Engineer: The surface this nanobody covers is a patchwork of loops and helices, with hydrophobic side chains flanked by charged ones. It belongs to bacterial 2-succinyl-6-hydroxy-2,4-cyclohexadiene-1-carboxylate synthase.

The target is: MVIDEGGAGVPILLLHGLMGSARTWDGQVEWLRAFGRVFTFDAAGHGRAALPELSTEAFVADLAAATARIGEPMVVIGHSMGGLHGWMFAAAYPERVRALVVEDMAPDFRGRTAQDWARMIEAWPQPFPDADAVLNFFGPVAGRYFLRAFTHGPDGYRLHGAVTTFRDISEEWGTRDFWAQWDAVRVPALLIEGEHTITPAGQMRRMAERPGTRHVVVPDAGHLVHDDQPAAYRAEVSRFLTEVLA

The starting binder, our first parent, is: QVQLVESGGGLVQAGGSLRLSCAASGRTSRISAMGWFRQAPGKEREFVAAIYVYSGSTYYADSVKGRFTISRDNAKNTVYLQMNSLKPEDTAVYYCAASNSPFLFTDPEGFYYWGQGTQVTVSS

Computed backbone of the complex, before any changes:
Amino acid sequence: MVIDEGGAGVPILLLHGLMGSARTWDGQVEWLRAFGRVFTFDAAGHGRAALPELSTEAFVADLAAATARIGEPMVVIGHSMGGLHGWMFAAAYPERVRALVVEDMAPDFRGRTAQDWARMIEAWPQPFPDADAVLNFFGPVAGRYFLRAFTHGPDGYRLHGAVTTFRDISEEWGTRDFWAQWDAVRVPALLIEGEHTITPAGQMRRMAERPGTRHVVVPDAGHLVHDDQPAAYRAEVSRFLTEVLA
Amino acid sequence: QVQLVESGGGLVQAGGSLRLSCAASGRTSRISAMGWFRQAPGKEREFVAAIYVYSGSTYYADSVKGRFTISRDNAKNTVYLQMNSLKPEDTAVYYCAASNSPFLFTDPEGFYYWGQGTQVTVSS
């Protein structure tokens, strides 16, 4: 579901990561309004019904349909899964995208499996009875991230999608690569990598070999770069947007 | 950055016990998980156990479940691996590892900081 976050001018679309939500962008929306009209998006299976097919192409088609009414080429800013969806969207619908930001995502996760982390997530003590339980379990950065993403029901906080859905989404990433689709992107791009990225070593640097791509590594940041280092993230994205919207 | 130092390895008879320690120093405030991997001669490094720093939740490889216990001393920034009922196939170099991502895969590529390793040898 597309949410209009306000602002005016160039449409800016924010795409969350796996197990995230539109709310995981709350810390970024206000300053992004200086650059355009901001939209967020809840991916299928994230607080709403999952798709019958969990391929990356199915998610991109759902995104394309949900944003059809925007009507102008967008700046697309994606975190993790949202970064993959963003470049897949730019490759499949090049007339719909004018610039791209990818936060901590890479094209080739083959050789990795979601089974181990899916078992870890299944063991989470859900529902968490209150916000403090979430913060105490995950720590201050990841805890705030999950507080924004989780469903808050009468008995506490819980995942807003099925663990099996999240597992199956990431398992598809382990069966293929997305290099061809990245290489097909024709618009300026900014790659933001955390110093302690979860992406396979060297892949985001290699993505930067595509013409028109800037790559920055943010010190003291992990996978949640805009949460770990919000000031550095804002500075780099603002510099990029100033250039591409000039 | 983060420095990890293991200790407690050695030679032990089958059926015996050892306790490994891993002390973390440096910028440890962002560590989300710590764990242990091991590498036997001629084999790839494999996951043994991990603990989430904030929650204390623990995870084990099937091959060690019920025999090994991972724990953490919050005051000392130290993680322990209590290894009981040791078998000759537990012989390996044991490495302490740390990650600052909550989306941790249990393969070695999911960990950013590594110790130098400590040898554990289990004789029959």

Analyst: Every structure and binding outcome here is computed, not measured. Numbering runs sequentially along each chain, without an antibody scheme. The binder's CDR1 pairs with target Asp220 and Asp228, CDR2 covers target Phe137 through Pro140, and CDR3 reaches target Arg112, Phe146, His196 and Ile198.

Engineer: What happens to binding when the binder carries Thr106 to Tyr?

Analyst: It probably stays level. This CDR3 threonine hydrogen-bonds to target Asp116. Tyrosine gives that up, but keeps contact with target Met120 and adds Gln115, which may compensate. The parent stays.

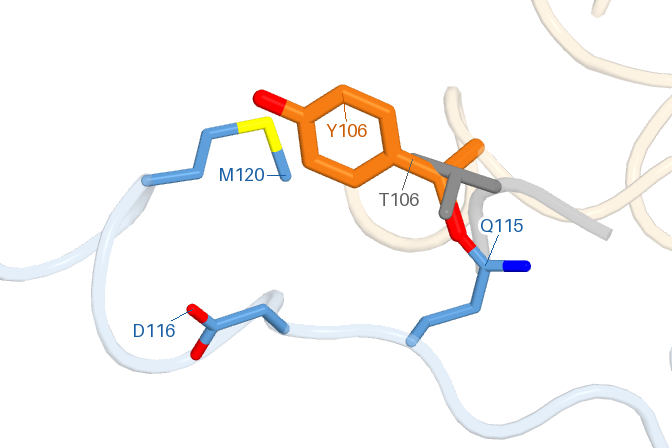
Binder Thr106 to Tyr near target Gln115, Asp116 and Met120, with the old side chain gray, the new one orange and target residues blue. Only one of the repeated predictions is pictured each time, with dashes for its possible hydrogen bonds; some don't hold up in repeat predictions, and the text doesn't count them.

Engineer: Does Ser101 to Thr with Phe103 to Asp improve or worsen binding?

Analyst: It is predicted to worsen it. In CDR3, Phe103 rests against target Met19, Tyr145, Phe146, His223 and Leu224. Aspartate only grazes target Trp117, and binder Thr101 finds no lasting partner. A charge probably suits that largely hydrophobic patch poorly, though the swaps aren't tested separately. Neither is kept.

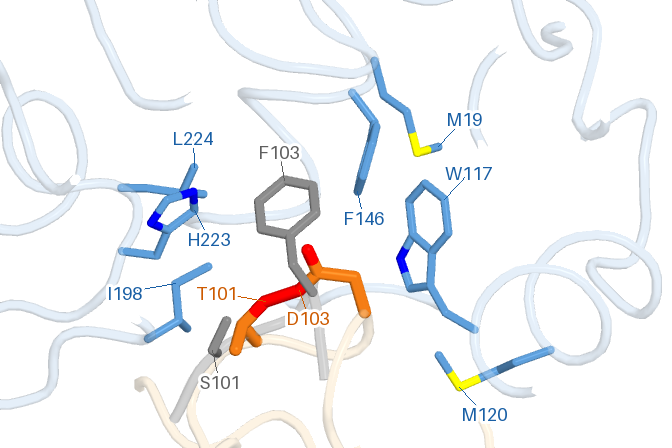
Binder Ser101 to Thr and Phe103 to Asp, with target Met19, Trp117, Phe146, His223 and Leu224.

Engineer: What's the verdict on Tyr54 to Ile?

Analyst: Neutral, with predicted binding about unchanged. The CDR2 ring lies along target Phe138, Gly139 and Pro140, while isoleucine meets target Asn136 instead. One bulky contact may substitute for another. The parent keeps tyrosine.

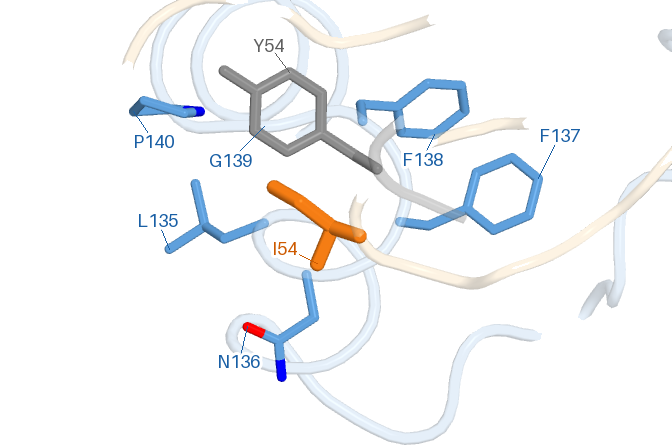
Binder Tyr54 to Ile beside the target stretch from Leu135 through Pro140.

Engineer: Is Tyr52 to Met with Ser55 to Trp bad news for binding?

Analyst: Yes, the prediction is worse. In the parent's CDR2, Tyr52 has no stable contact and Ser55 sits against target Phe137. The variant can't be placed reliably on the target, so no new contacts explain the loss. Both swaps are dropped.

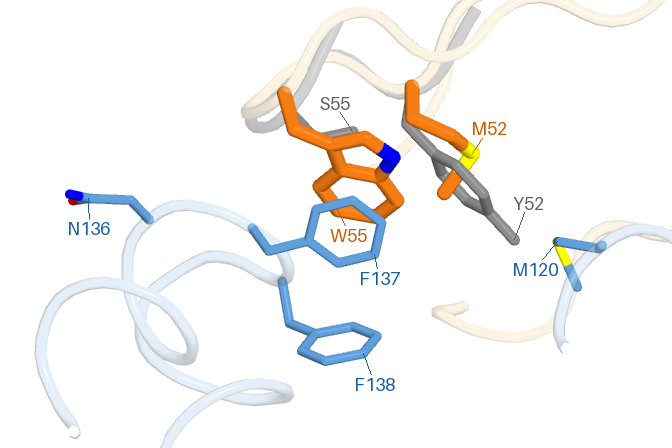
Binder Tyr52 to Met and Ser55 to Trp, with target Met120, Asn136, Phe137 and Phe138.

Engineer: Say whether Ser55 to Met alone hurts or helps.

Analyst: It hurts predicted binding, so serine stays. There may be too little room for a long side chain beside target Phe137, but that is tentative because the binder's placement is again uncertain.

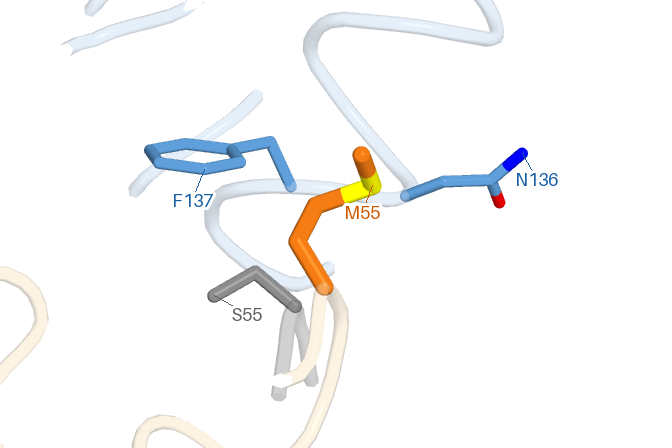
Binder Ser55 to Met, with target Asn136 and Phe137.

Engineer: Is Ser101 to Asn with Pro102 to Ile likely to make the binder stickier?

Analyst: Yes, likely stickier. In CDR3, serine only brushes target Ile198 and His223, whereas asparagine hydrogen-bonds to the target backbone at His196 and His223 and leans on Ile198. Proline touches target Ala142, while isoleucine reaches Phe146. Binder Phe103 loses some packing, but the amide's bonds and the new hydrophobic contact may together outweigh that. This variant becomes the parent.

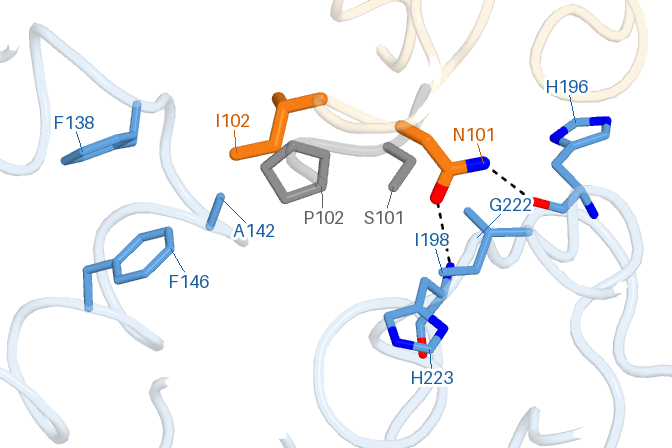
Binder Ser101 to Asn and Pro102 to Ile, with target Ala142, Phe146, His196, Ile198 and His223.

Engineer: What happens with Tyr59 to Phe?

Analyst: Binding probably stays level. Either ring at this CDR2 position rests on target Met120, suggesting that the hydroxyl adds little. The parent is unchanged.

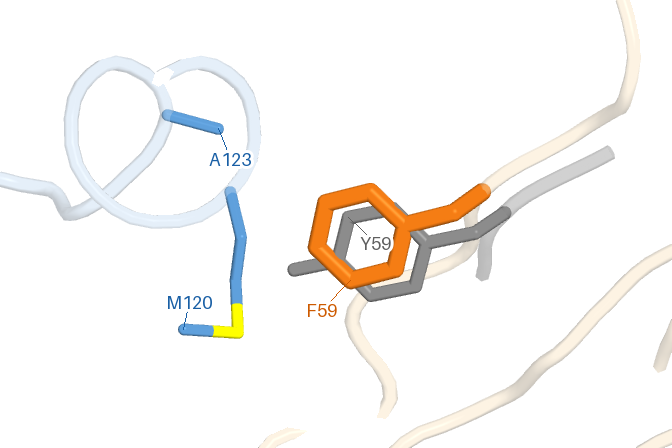
Binder Tyr59 to Phe near target Met120 and Ala123.

Engineer: Does Asn100 to Arg improve or worsen binding?

Analyst: It improves it, by prediction. The CDR3 asparagine hydrogen-bonds to target His196. Arginine still touches that residue, but forms salt bridges with target Asp220 and Asp228 and a hydrogen bond to the Asp220 backbone. Its length and positive charge seem well matched to this acidic pair. Arg100 joins the parent.

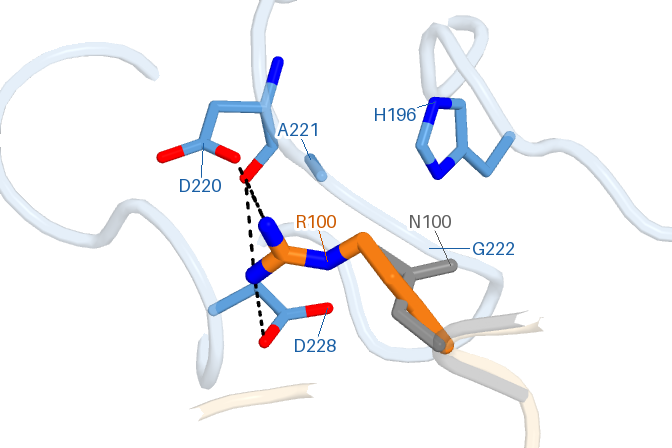
Binder Asn100 to Arg, with target His196, Asp220 and Asp228.

Engineer: What's the verdict on Thr106 to Ser?

Analyst: Neutral, with no clear change expected. In this parent, Thr106 no longer holds a steady contact. Serine restores the hydrogen bond to target Asp116, but binder Arg27 loses its salt bridge to target Asp220. Gains and losses may cancel, and threonine stays.

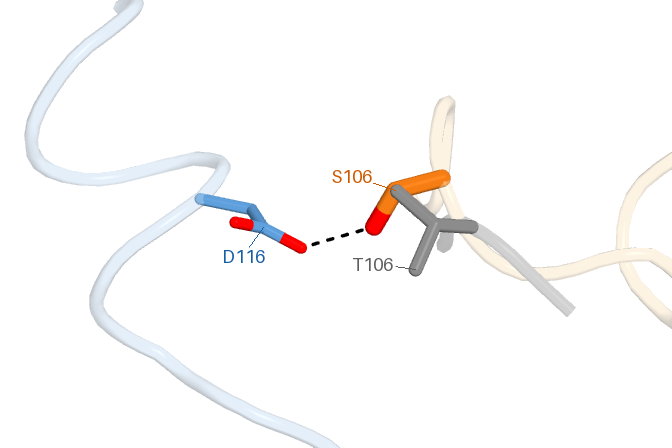
Binder Thr106 to Ser beside target Asp116.

Engineer: Is Asn101 to Pro bad news?

Analyst: Yes, predicted binding is far worse. Proline has no side-chain amide to bond with the target backbone at His196 and His223, and it loses target Ile198 too. Its rigid ring may also distort CDR3. The parent keeps asparagine.

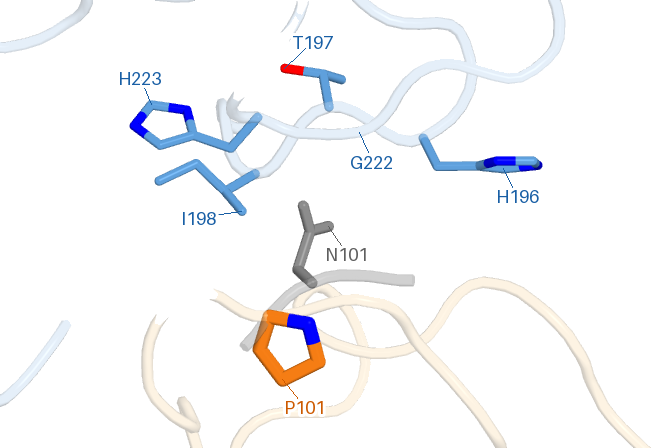
Binder Asn101 to Pro, with target His196, Ile198 and His223.

Engineer: Say whether Arg100 to His hurts or helps.

Analyst: It is expected to hurt. Histidine hydrogen-bonds to target His196, much as asparagine does, but the salt bridges to target Asp220 and Asp228 vanish. Being shorter and mostly uncharged, it probably can't serve that pair. Arginine stays.

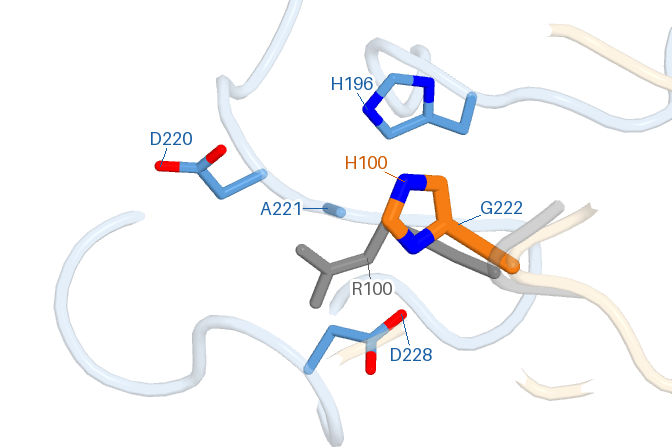
Binder Arg100 to His, with target His196, Asp220 and Asp228.

Engineer: Is Tyr54 to Ser likely to make the binder stickier?

Analyst: No, likely less sticky. Tyrosine covers target Phe138 through Pro140, while serine only skims the area, and binder Ser55 loses a backbone hydrogen bond to target Phe137. Since isoleucine is tolerated in the starting design, bulk may matter more here than aromaticity. Tyrosine stays.

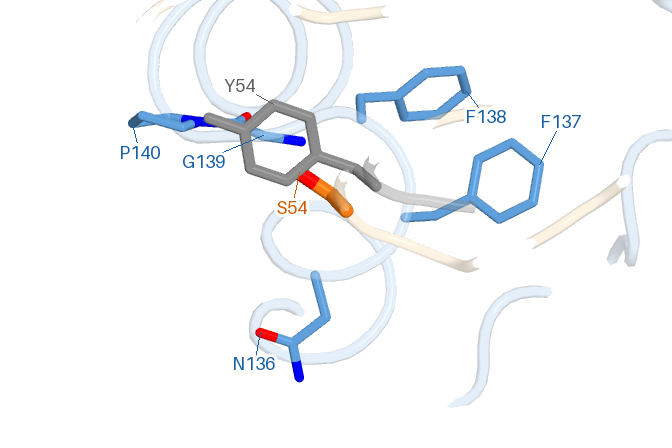
Binder Tyr54 to Ser beside target Asn136 through Pro140.

Engineer: What happens when the binder carries Ile102 to Phe?

Analyst: Binding probably holds level. Both side chains contact target Ala142 and Phe146, and the ring trades target Phe138 for Leu224. The patch appears to accept either hydrophobic shape. The parent keeps isoleucine.

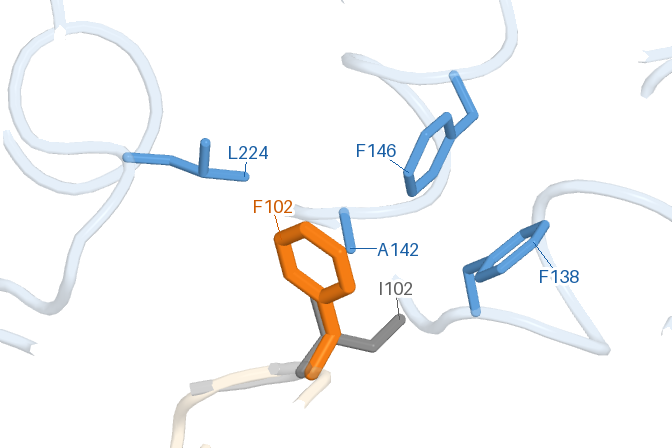
Binder Ile102 to Phe, with target Phe138, Ala142, Phe146 and Leu224.

Engineer: Does Gly110 to Val improve or worsen binding?

Analyst: It improves modelled binding. This CDR3 glycine has no lasting contact, whereas valine settles against target Ile198. Binder Leu104 also gains that residue, and binder Phe103 gains target His223 and Leu224. The branched side chain may complete a hydrophobic cluster and steady the loop. Val110 is carried forward.

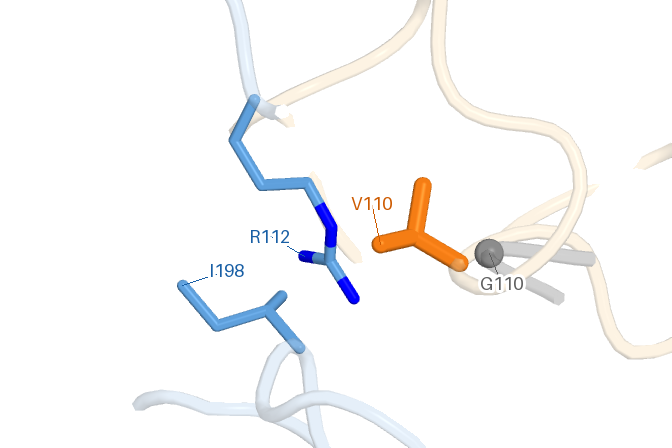
Binder Gly110 to Val near target Arg112 and Ile198.

Engineer: What's the verdict on Ser57 to Gly with Asn101 to Val?

Analyst: Unfavourable, with weaker binding predicted. In CDR2, glycine loses serine's faint touch on target Phe137. Valine keeps target Ile198 but can't make asparagine's bonds to the target backbone. That loss would fit the proline result, although the glycine may contribute too. Neither swap is kept.

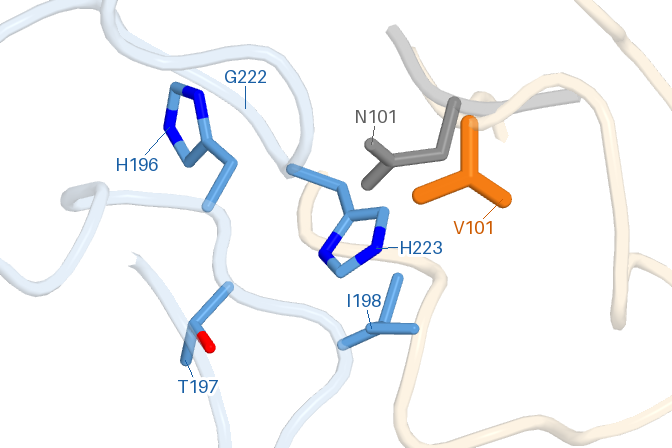
Binder Asn101 to Val, with target His196, Ile198 and His223.

Engineer: Is Ser55 to Asn bad news?

Analyst: No, it is predicted to be neither good nor bad. Asparagine keeps the contact with target Phe137 and hydrogen-bonds to its backbone, while binder Ile102 and Phe103 each shed some packing. A compact polar residue seems to be tolerated. The parent keeps serine.

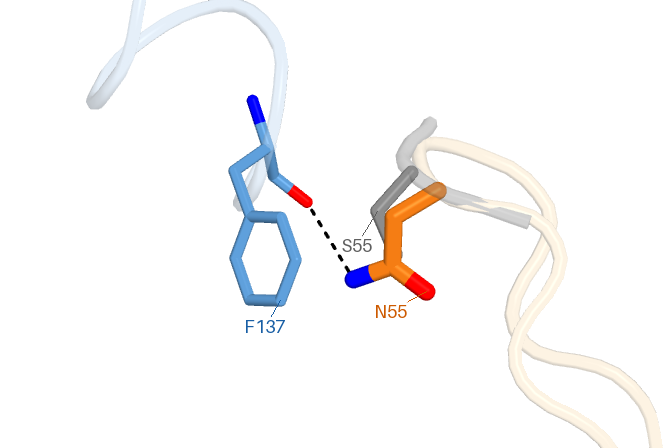
Binder Ser55 to Asn beside target Phe137.

Engineer: Which design comes out best overall?

Analyst: The one combining Asn100 to Arg, Ser101 to Asn, Pro102 to Ile and Gly110 to Val, all in CDR3. It is predicted to bind far better than the start, with a confidently modelled interface.

Its sequence is: QVQLVESGGGLVQAGGSLRLSCAASGRTSRISAMGWFRQAPGKEREFVAAIYVYSGSTYYADSVKGRFTISRDNAKNTVYLQMNSLKPEDTAVYYCAASRNIFLFTDPEVFYYWGQGTQVTVSS

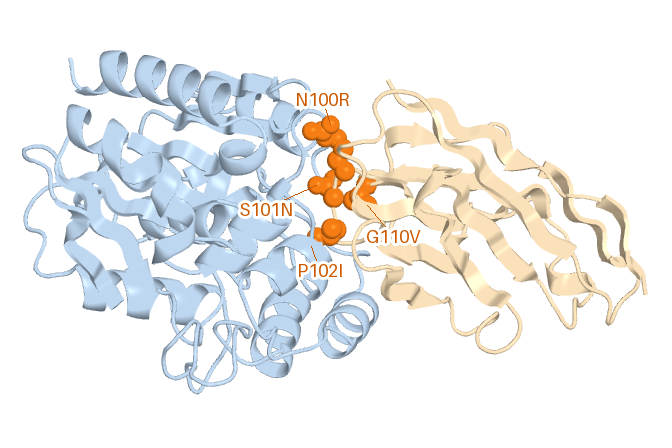
The whole final complex, with the target pale blue, the binder pale orange and side chains that differ from the start as orange spheres.

Engineer: So what does this target want from a binder?

Analyst: The predictions favour a CDR3 that matches each part of the surface. Binder position 100 does best with a long, positive side chain that reaches target Asp220 and Asp228. Position 101 suits an amide that bonds to the target backbone at His196 and His223. Hydrophobic residues at binder 102, 103 and 110 cover the target's Phe146, Leu224 and Ile198. In CDR2, they favour bulk at 54 and a compact polar residue at 55. Binder Asp107 and Glu109 also pair with target Arg112, though no swap tests them.

The predictions argue against proline at binder 101 above all, and against histidine at 100, serine at 54 and methionine at 55. Aspartate at 103, valine at 101 and tryptophan at 55 are suspect too, but appear only in paired swaps. The swaps tried at 59 and 106 make little computed difference, and an added hydrogen bond doesn't by itself ensure better predicted binding.